# An antibody Fv against a DUF7793 domain

The surface covered by this antibody Fv combined several helices, part of a sheet and connecting loops, with charged and nonpolar side chains close together. It belonged to a DUF7793 domain-containing protein from Flavobacteriales. All structures here were computed, and every effect on binding was a judgment drawn from a predicted interface, not a measurement.

Target sequence: MIKRELYSASITFDSNQILLVTFKDKVDVDLVEMIKLVDVSLEIVNNTPFYLIVDARNILGNINHEARDYITKHEAYSKLNIAQAIIVNNMPIKILANFYIKFYAQPNPVRMFSDFEEGREWLMSQ

Starting Fv: VH: EVQLVQSGAEVKKPGASVKVSCKASGYSFTYSTIYWVRQAPGQGLEWIGEIEADLGETNFNEKFKSRATLTVDTSTSTAYLELSSLRSEDTAVYYCARGRLLAYWGQGTLVTVSS VL: DIQMTQSPSSLSASVGDRVTITCKASQNIKFYLAWFQQKPGKAPKGLIRSADILLSGVPSRFSGSGSGTDFTLTISSLQPEDFATYYCQQNYSGSLTFGQGTKVEIK

Computed backbone of the complex, before any changes:
Amino acid sequence: MIKRELYSASITFDSNQILLVTFKDKVDVDLVEMIKLVDVSLEIVNNTPFYLIVDARNILGNINHEARDYITKHEAYSKLNIAQAIIVNNMPIKILANFYIKFYAQPNPVRMFSDFEEGREWLMSQ
Amino acid sequence: EVQLVQSGAEVKKPGASVKVSCKASGYSFTYSTIYWVRQAPGQGLEWIGEIEADLGETNFNEKFKSRATLTVDTSTSTAYLELSSLRSEDTAVYYCARGRLLAYWGQGTLVTVSS
Amino acid sequence: DIQMTQSPSSLSASVGDRVTITCKASQNIKFYLAWFQQKPGKAPKGLIRSADILLSGVPSRFSGSGSGTDFTLTISSLQPEDFATYYCQQNYSGSLTFGQGTKVEIK
């Protein structure tokens, strides 16, 4: 297992090819932070295809428009990503929308869960 | 390990219906998407549609939308394709596959439509 | 619907030859293209995803390239077990479409 710590999140990559991004409490993610997050993720996966879990249960902050646009248009990241599970709880709709990668416009599977293990099982079925 | 086992070969007359089963074993069926693809003799692969096992949400090739029905039975981990109003050009091997990468395929079910 | 056109429809080659198969999409599909191999009487087997990412267990002599509308599958040194039909498949939109196939025969 490889682990990295950023301002906004911890990132791990395991032997099941699961890239886990766990967002920290009360962080805001701008373009500079998203570029770092993507760059670190690509470094640790090292051209290995990956299942992505975004654990957003603790986040109360915002991902700005530039950051969202950057990740959704990132070709290298999207080519390696097999599927994405987003783990959320009863968070405000505004915050939930900020983590919502264009759900119906995305060719790669994306699904939201309130339970981490259900999300993980869904991912491994993809 | 994931396995997809399909029902046996079928012979049908024009105008009839056929229902092909696809039983999954190994990992969780509940969260799977099951894809259906057919191949007429000597021809290429043709996507029919897909179904999400837990949500029952379907997506179809427009060509088949009016004649194809996709269902699942999660208690038996089995997906079904029903194709109605059969014609001779529906003679094909019908495959189920699991996952967006189509990494796991059933063995195929030959459906022959003849007068 | 996005149509996928393969070229050639068939080819014959000798063991050790470099084989190239092309696939053209009717519209821009970015990199959302996969390649499959099918041997007679068998279900298809995945080779490449996302235009150029080799699947696990696939020999390194297989490679993919391209983006947008034009894609290529290359076998760098053809082996006897590579006798098969090859299909490209787009997964950019909600509908899946396959190319018509390219049959590779070993001389």

Numbering runs sequentially along each chain, without an antibody numbering scheme. Each design was compared with the parent sequence, meaning the best one so far.

## The region around target Lys79, Ile82 and Pro107

The first design combined heavy-chain R100I with light-chain D52W/N91E. Heavy-chain Arg100 had hydrogen-bonded to target Asn108 and the Pro107 backbone while resting on Pro109. Light-chain Asp52 had formed a salt bridge with target Lys79, and Asn91 had grazed target Pro107. The calculation strongly disfavored the combination. No reliable pose emerged. Neither isoleucine nor tryptophan could reproduce the original charged interactions, but the blame could not be divided among the swaps.

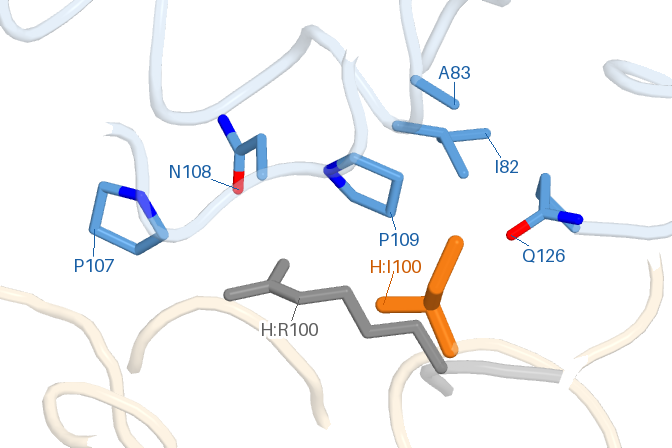
Heavy-chain R100I, laid onto the parent's pose near target Pro107, Asn108 and Pro109, with the old side chain gray, the new one orange and target residues blue. These views use one predicted model apiece and draw its polar contacts as dashes; the discussion ignores those that don't recur across predictions.

Light-chain F31V replaced a CDR-L1 phenylalanine that lay against target Glu75, Ser78 and Lys79. The predicted effect was negative, and the complex could not be modelled with confidence. Valine was probably too short to cover this stretch of helix as the flat ring had.

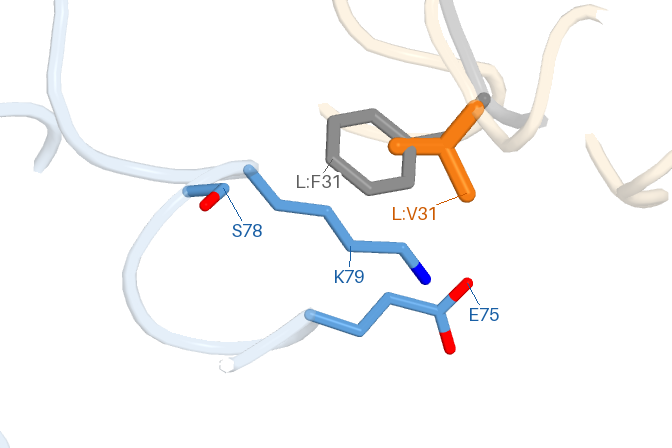
Light-chain F31V beside target Glu75, Ser78 and Lys79.

Next came heavy-chain S32N with light-chain I53H. The serine had only brushed target Ser125, whereas the isoleucine had nestled against target Pro49, Lys79 and Leu80. This design was inferior by the score, and its placement was uncertain. Polar histidine may have suited that largely nonpolar patch poorly, though the asparagine could also have contributed.

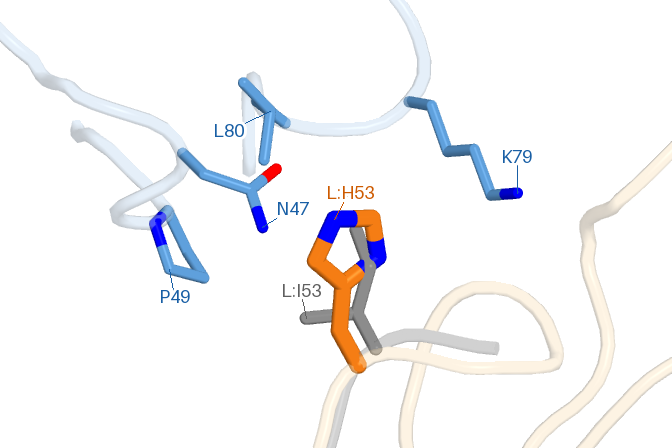
Light-chain I53H near target Pro49, Lys79 and Leu80.

Light-chain Y32N/I53E changed the same isoleucine along with a tyrosine that rested on target Pro107. The pair was predicted to be highly deleterious and gave no dependable pose. Aromatic rings stack well on proline, so the design plausibly gave up one nonpolar contact while pushing a charge into another.

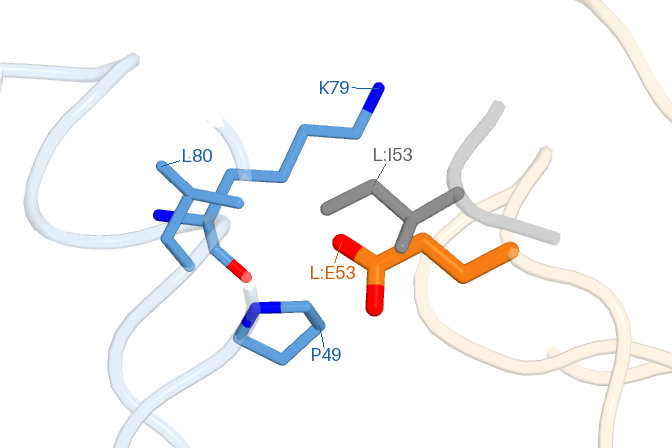
Light-chain I53E near target Pro49, Lys79 and Leu80.

Light-chain F31P returned to the ring covering target Glu75, Ser78 and Lys79. The predicted effect was strongly negative, again without a trustworthy complex. Like valine, proline lacked the reach of phenylalanine, and its constrained backbone may also have distorted the loop.

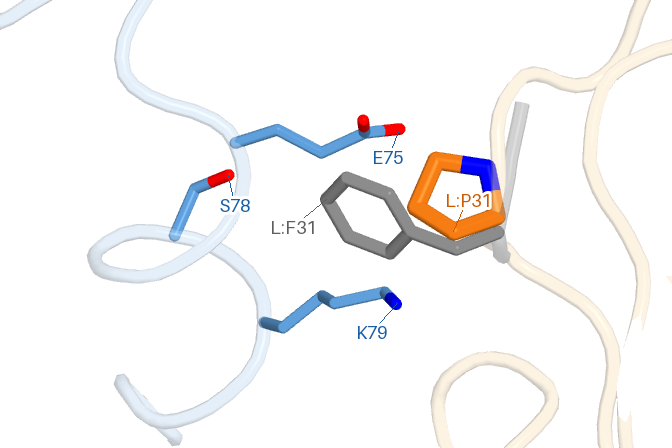
Light-chain F31P beside target Glu75, Ser78 and Lys79.

Heavy-chain L101S altered the CDR-H3 leucine that touched target Ile82. The calculation disfavored it and left the binding arrangement unresolved. A small hydroxyl side chain was presumably a poor replacement for leucine against a hydrocarbon partner. The starting Fv remained the parent sequence.

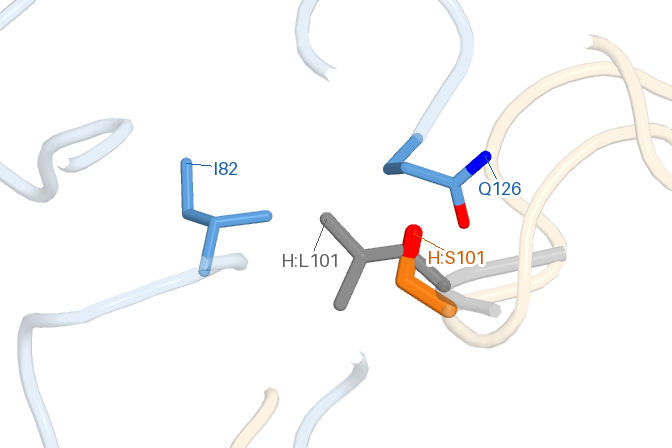
Heavy-chain L101S near target Ile82 and Gln126.

## The light-chain framework and neighboring loops

Light-chain R49M changed a framework arginine that hydrogen-bonded to the backbone of target Lys79 and Asn81 and leaned on Ile82. The design was far superior by the score and became the parent sequence. Methionine contacted target Pro49 and Ile82. Elsewhere, heavy-chain Glu52 gained a salt bridge to target Arg111, and heavy-chain Tyr27 lost touch with target Met124. A flexible, uncharged side chain probably suited this nonpolar spot better than a partly buried charge, even at the cost of hydrogen bonds.

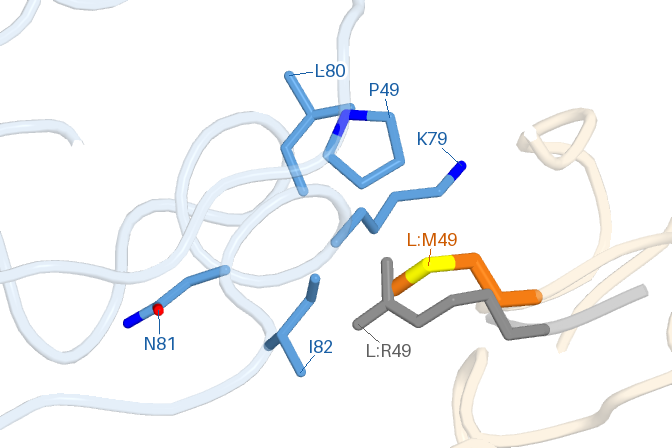
Light-chain R49M among target Pro49, Lys79, Asn81 and Ile82.

Heavy-chain G99A was then paired with light-chain Y32H/S50D. The glycine had skimmed target Ser125 and Gln126, the tyrosine had touched target Pro107 and hydrogen-bonded to Asn108, and the serine had bonded to the target Lys79 backbone. The calculation heavily disfavored this set. Alanine reached target Gln126, while histidine and aspartate stayed against target Pro107 and Lys79, respectively. Both hydrogen bonds disappeared, however, as did the contact of light-chain Tyr92 with target Pro107. These losses may explain the result, and aspartate made no compensating salt bridge.

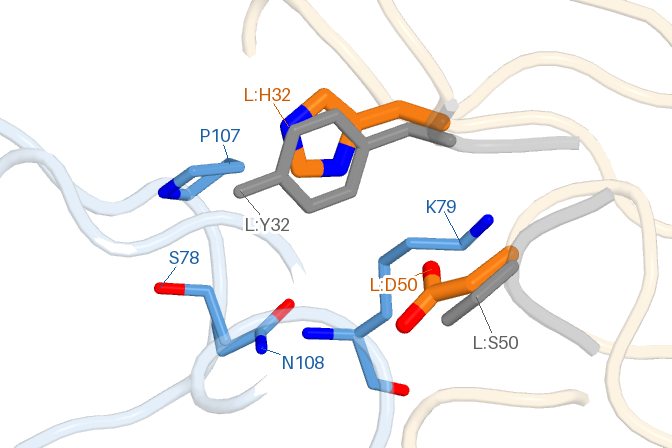
Light-chain Y32H/S50D near target Lys79, Pro107 and Asn108.

## CDR-H2 and the target's aromatic residues

Heavy-chain E52I/G56L/N59F replaced the glutamate paired with target Arg111 and two residues that had no consistent target contact. It was predicted to be beneficial and was carried forward. Ile52 settled against target Tyr100 and Tyr104, Phe59 also met Tyr104, and Leu56 found no stable partner. Heavy-chain Glu50 gained a hydrogen bond to target Tyr104, and heavy-chain Tyr31 gained contacts with target Phe113 and Glu118. Covering the target tyrosines apparently outweighed the loss of the salt bridge, backbone hydrogen bonds to target Ser125 and Gln126, and the light-chain Tyr92 contact. No swap was tested alone.

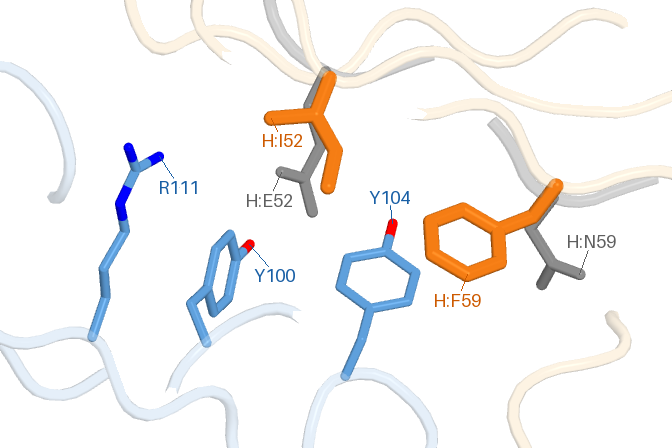
Heavy-chain E52I/N59F near target Tyr100, Tyr104 and Arg111, with the old binder laid onto the new pose.

## Both chains, from target Pro49 to Glu121

Another design joined heavy-chain S28H/R100Y to light-chain S93I. Ser28 had touched target Glu121, Arg100 now bonded to the target Gln106 backbone and lay on Pro109, and Ser93 had grazed target Ala105. The predicted effect was large and negative. The histidine hydrogen-bonded to target Glu121, and the isoleucine met target Ala105 and Pro107. The new tyrosine, though, contacted target Ile82 and Gln126 instead of the arginine's partners, and heavy-chain contacts with target Ile101, Tyr104 and Phe113 were lost. Giving up the hold on the target loop may have unsettled the wider interface.

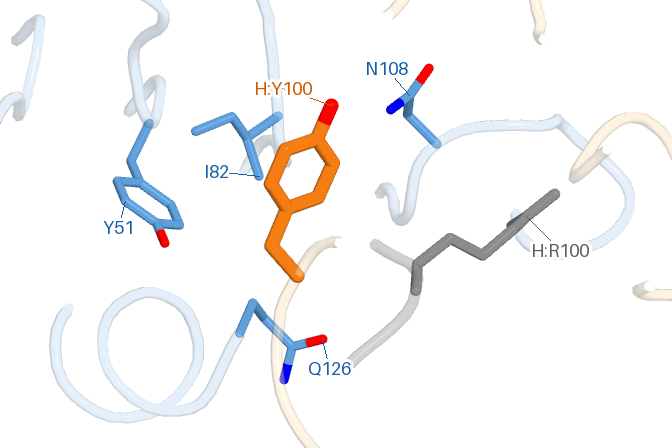
Heavy-chain R100Y near target Ile82, Asn108 and Gln126, with the old binder laid onto the new pose.

Heavy-chain S28H, at the serine touching target Glu121, was also tried with light-chain M49L/I53Y. The methionine had contacted target Pro49 and Ile82, and the isoleucine target Pro49 and Leu80. The result was inferior by the score. Histidine still touched target Glu121, but leucine made no lasting contact and tyrosine kept only target Pro49. A new hydrogen bond from heavy-chain Tyr35 to target Tyr104 did not make up the difference. Shape seemed to matter on this patch as well as hydrophobicity.

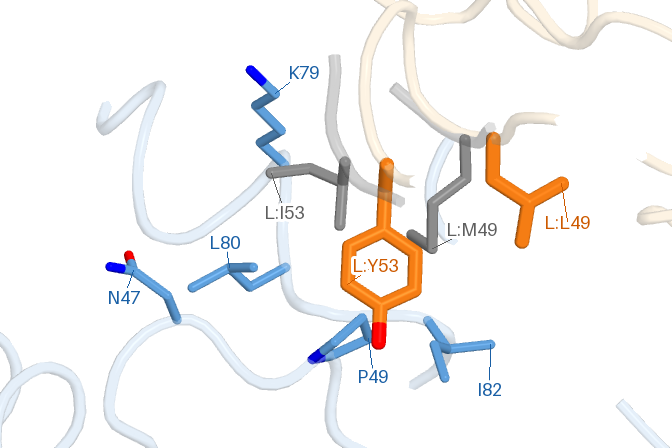
Light-chain M49L/I53Y near target Pro49, Leu80 and Ile82.

Heavy-chain Y31G came with light-chain S50I/Y92S. Tyr31 had spanned target Phe113, Glu118, Glu121 and Trp122, hydrogen-bonding to Glu118. Ser50 had bonded to the target Lys79 backbone, and Tyr92 had only skirted target Ala105 and Pro107. These swaps were predicted to be very deleterious. Glycine offered just backbone hydrogen bonds to target Trp122 and Ser125. Isoleucine touched target Lys79 and Leu80 without the hydrogen bond, while light-chain Ile53 lost target Leu80. The serine at 92 remained marginal. Removing the broad ring contact at heavy-chain 31 was the likeliest cost.

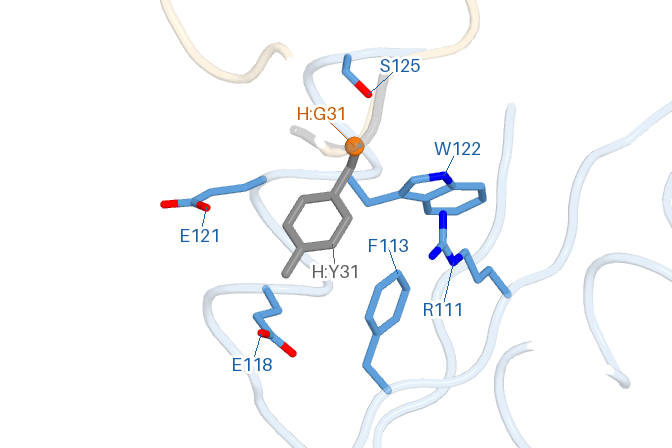
Heavy-chain Y31G near target Phe113, Glu118, Glu121 and Trp122.

## CDR-H3 and the other loops

Heavy-chain F59W/R100L with light-chain F31L changed, respectively, the contacts with target Tyr104, with Gln106 and Pro109, and with Glu75, Ser78 and Lys79. The design was far inferior by the score and could not be placed reliably. Leucine could supply neither arginine's side-chain hydrogen bond nor phenylalanine's flat face, and tryptophan may have been too bulky, but these explanations could not be separated.

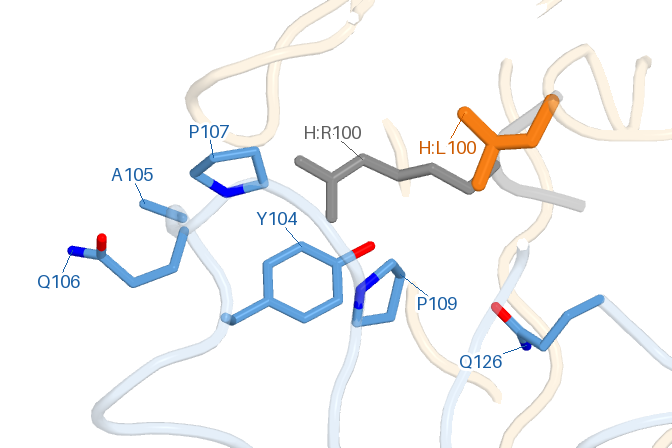
Heavy-chain R100L, laid onto the parent's pose near target Gln106, Pro107 and Pro109.

Heavy-chain R100K was combined with light-chain G94T. The arginine had held the target Gln106 backbone and Pro109, while the glycine had scarcely reached target Ala105. The calculation favored the pair, which entered the parent sequence. Lysine hydrogen-bonded to the backbone of both target Gln106 and Pro107 and stayed against Pro109. Threonine contacted target Tyr104 and Ala105, and light-chain Tyr92 regained target Pro107. Lysine's ammonium group likely suited the loop's carbonyls while threonine filled a gap, and either or both could have produced the gain.

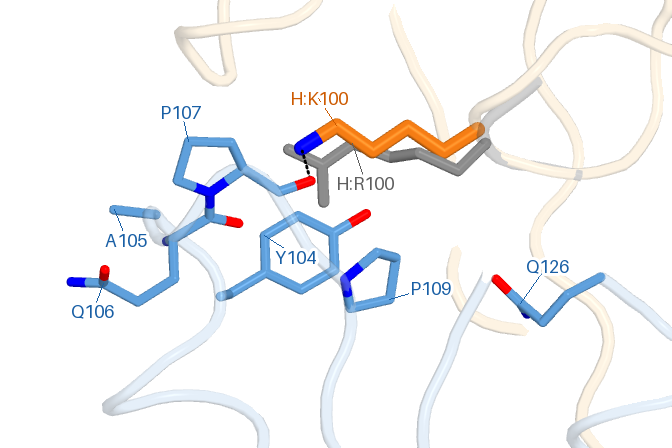
Heavy-chain R100K beside target Gln106, Pro107 and Pro109.

Heavy-chain Y31N/R98Q/G99S replaced the tyrosine spanning target Phe113, Glu118, Glu121 and Trp122, an arginine bonded to the backbone of target Met124 and Ser125, and the glycine near target Gln126. The predicted effect was sharply negative. Asparagine hydrogen-bonded to target Arg111, Glu118 and Trp122, glutamine bonded to target Ser125, and serine touched target Gln126. Yet target Glu121 lost its contacts with heavy-chain positions 28 and 31, and the bond to target Met124 vanished. The new polar contacts perhaps could not replace an aromatic ring and a positive charge at the end of a helix.

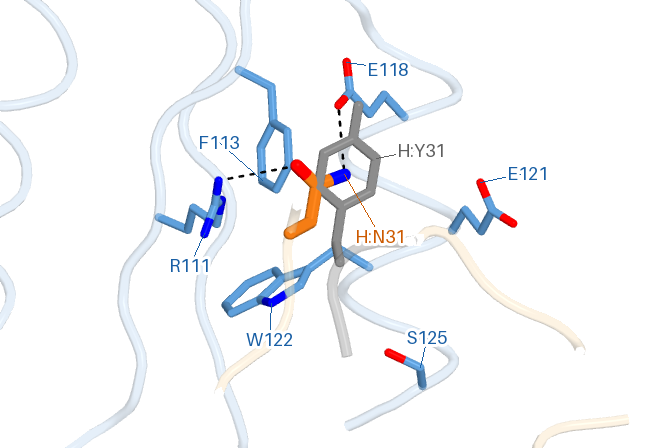
Heavy-chain Y31N near target Arg111, Phe113, Glu118, Glu121 and Trp122.

Heavy-chain D54R/R98I with light-chain N91V altered the salt bridge to target Arg111, the bonds to target Met124 and Ser125, and a glancing contact with target Pro107. The calculation strongly disfavored it and yielded no convincing complex. Arginine at 54 would have faced another positive charge, and isoleucine at 98 had no side-chain donor for the target's carbonyls. Either could have been costly.

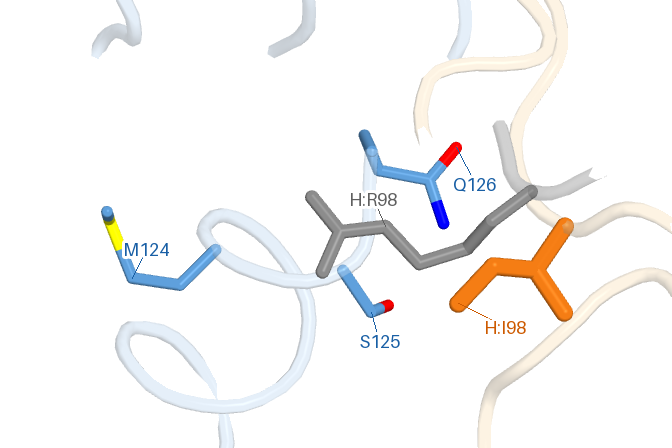
Heavy-chain R98I near target Met124, Ser125 and Gln126.

Heavy-chain K100L/L101V changed the lysine bonded to target Gln106 and Pro107 and the leucine against target Ile82. It was predicted to be markedly deleterious. Leu100 touched target Ile82, Pro109 and Gln126 and formed a backbone bond with Gln126, but the lysine's hydrogen bonds were gone. Val101 had no steady partner, and light-chain Tyr92 lost target Pro107. As in the other designs with an uncharged residue at heavy-chain 100, losing the grip on the loop was a plausible cause, here compounded by a shorter neighbor.

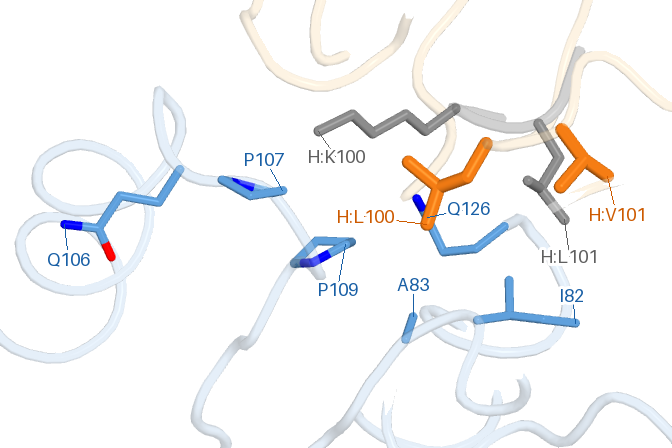
Heavy-chain K100L/L101V near target Ile82, Gln106, Pro107 and Pro109.

## The interface as a whole

The best design carried heavy-chain E52I/G56L/N59F/R100K and light-chain R49M/G94T. It was far superior to the starting Fv by the score, and its interface was predicted with confidence.

Final Fv: VH: EVQLVQSGAEVKKPGASVKVSCKASGYSFTYSTIYWVRQAPGQGLEWIGEIIADLLETFFNEKFKSRATLTVDTSTSTAYLELSSLRSEDTAVYYCARGKLLAYWGQGTLVTVSS VL: DIQMTQSPSSLSASVGDRVTITCKASQNIKFYLAWFQQKPGKAPKGLIMSADILLSGVPSRFSGSGSGTDFTLTISSLQPEDFATYYCQQNYSTSLTFGQGTKVEIK

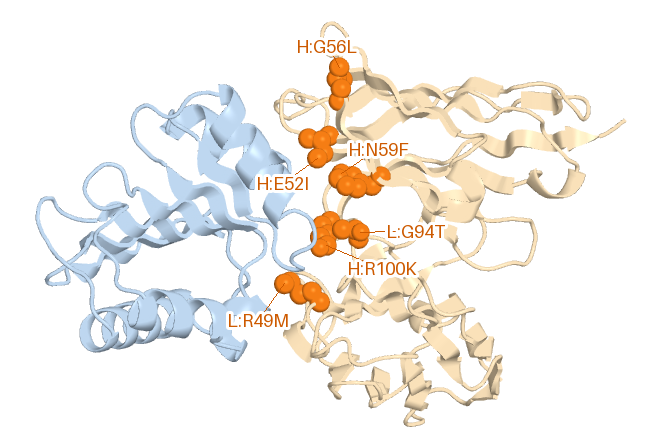
The whole final complex, with the target pale blue, the binder pale orange and the side chains that differ from the start as orange spheres.

The predictions favored well-fitting nonpolar side chains on two patches. Light-chain Met49 and Ile53 and heavy-chain Leu101 covered target Pro49, Leu80 and Ile82, while heavy-chain Ile52 and Phe59, joined by light-chain Thr94, covered the area around target Tyr100 and Tyr104. They also favored keeping aromatic rings at light-chain 31 against the target Lys79 helix, light-chain 32 against target Pro107, and heavy-chain 31 against target Phe113 and Trp122.

The preferred charges had definite partners. Heavy-chain Arg98 and Lys100 donated hydrogen bonds to the target backbone, and heavy-chain Asp54 and light-chain Asp52 paired with target Arg111 and Lys79, respectively. Light-chain Ser50 added a small donor for the target Lys79 backbone.

The calculations argued against shrinking the rings, putting polar or charged groups on the target Pro49 patch, and removing the positive charges from CDR-H3. The firmest evidence came from the single swaps at light-chain 31 and 49 and heavy-chain 101, since the other preferences were inferred from swaps made together.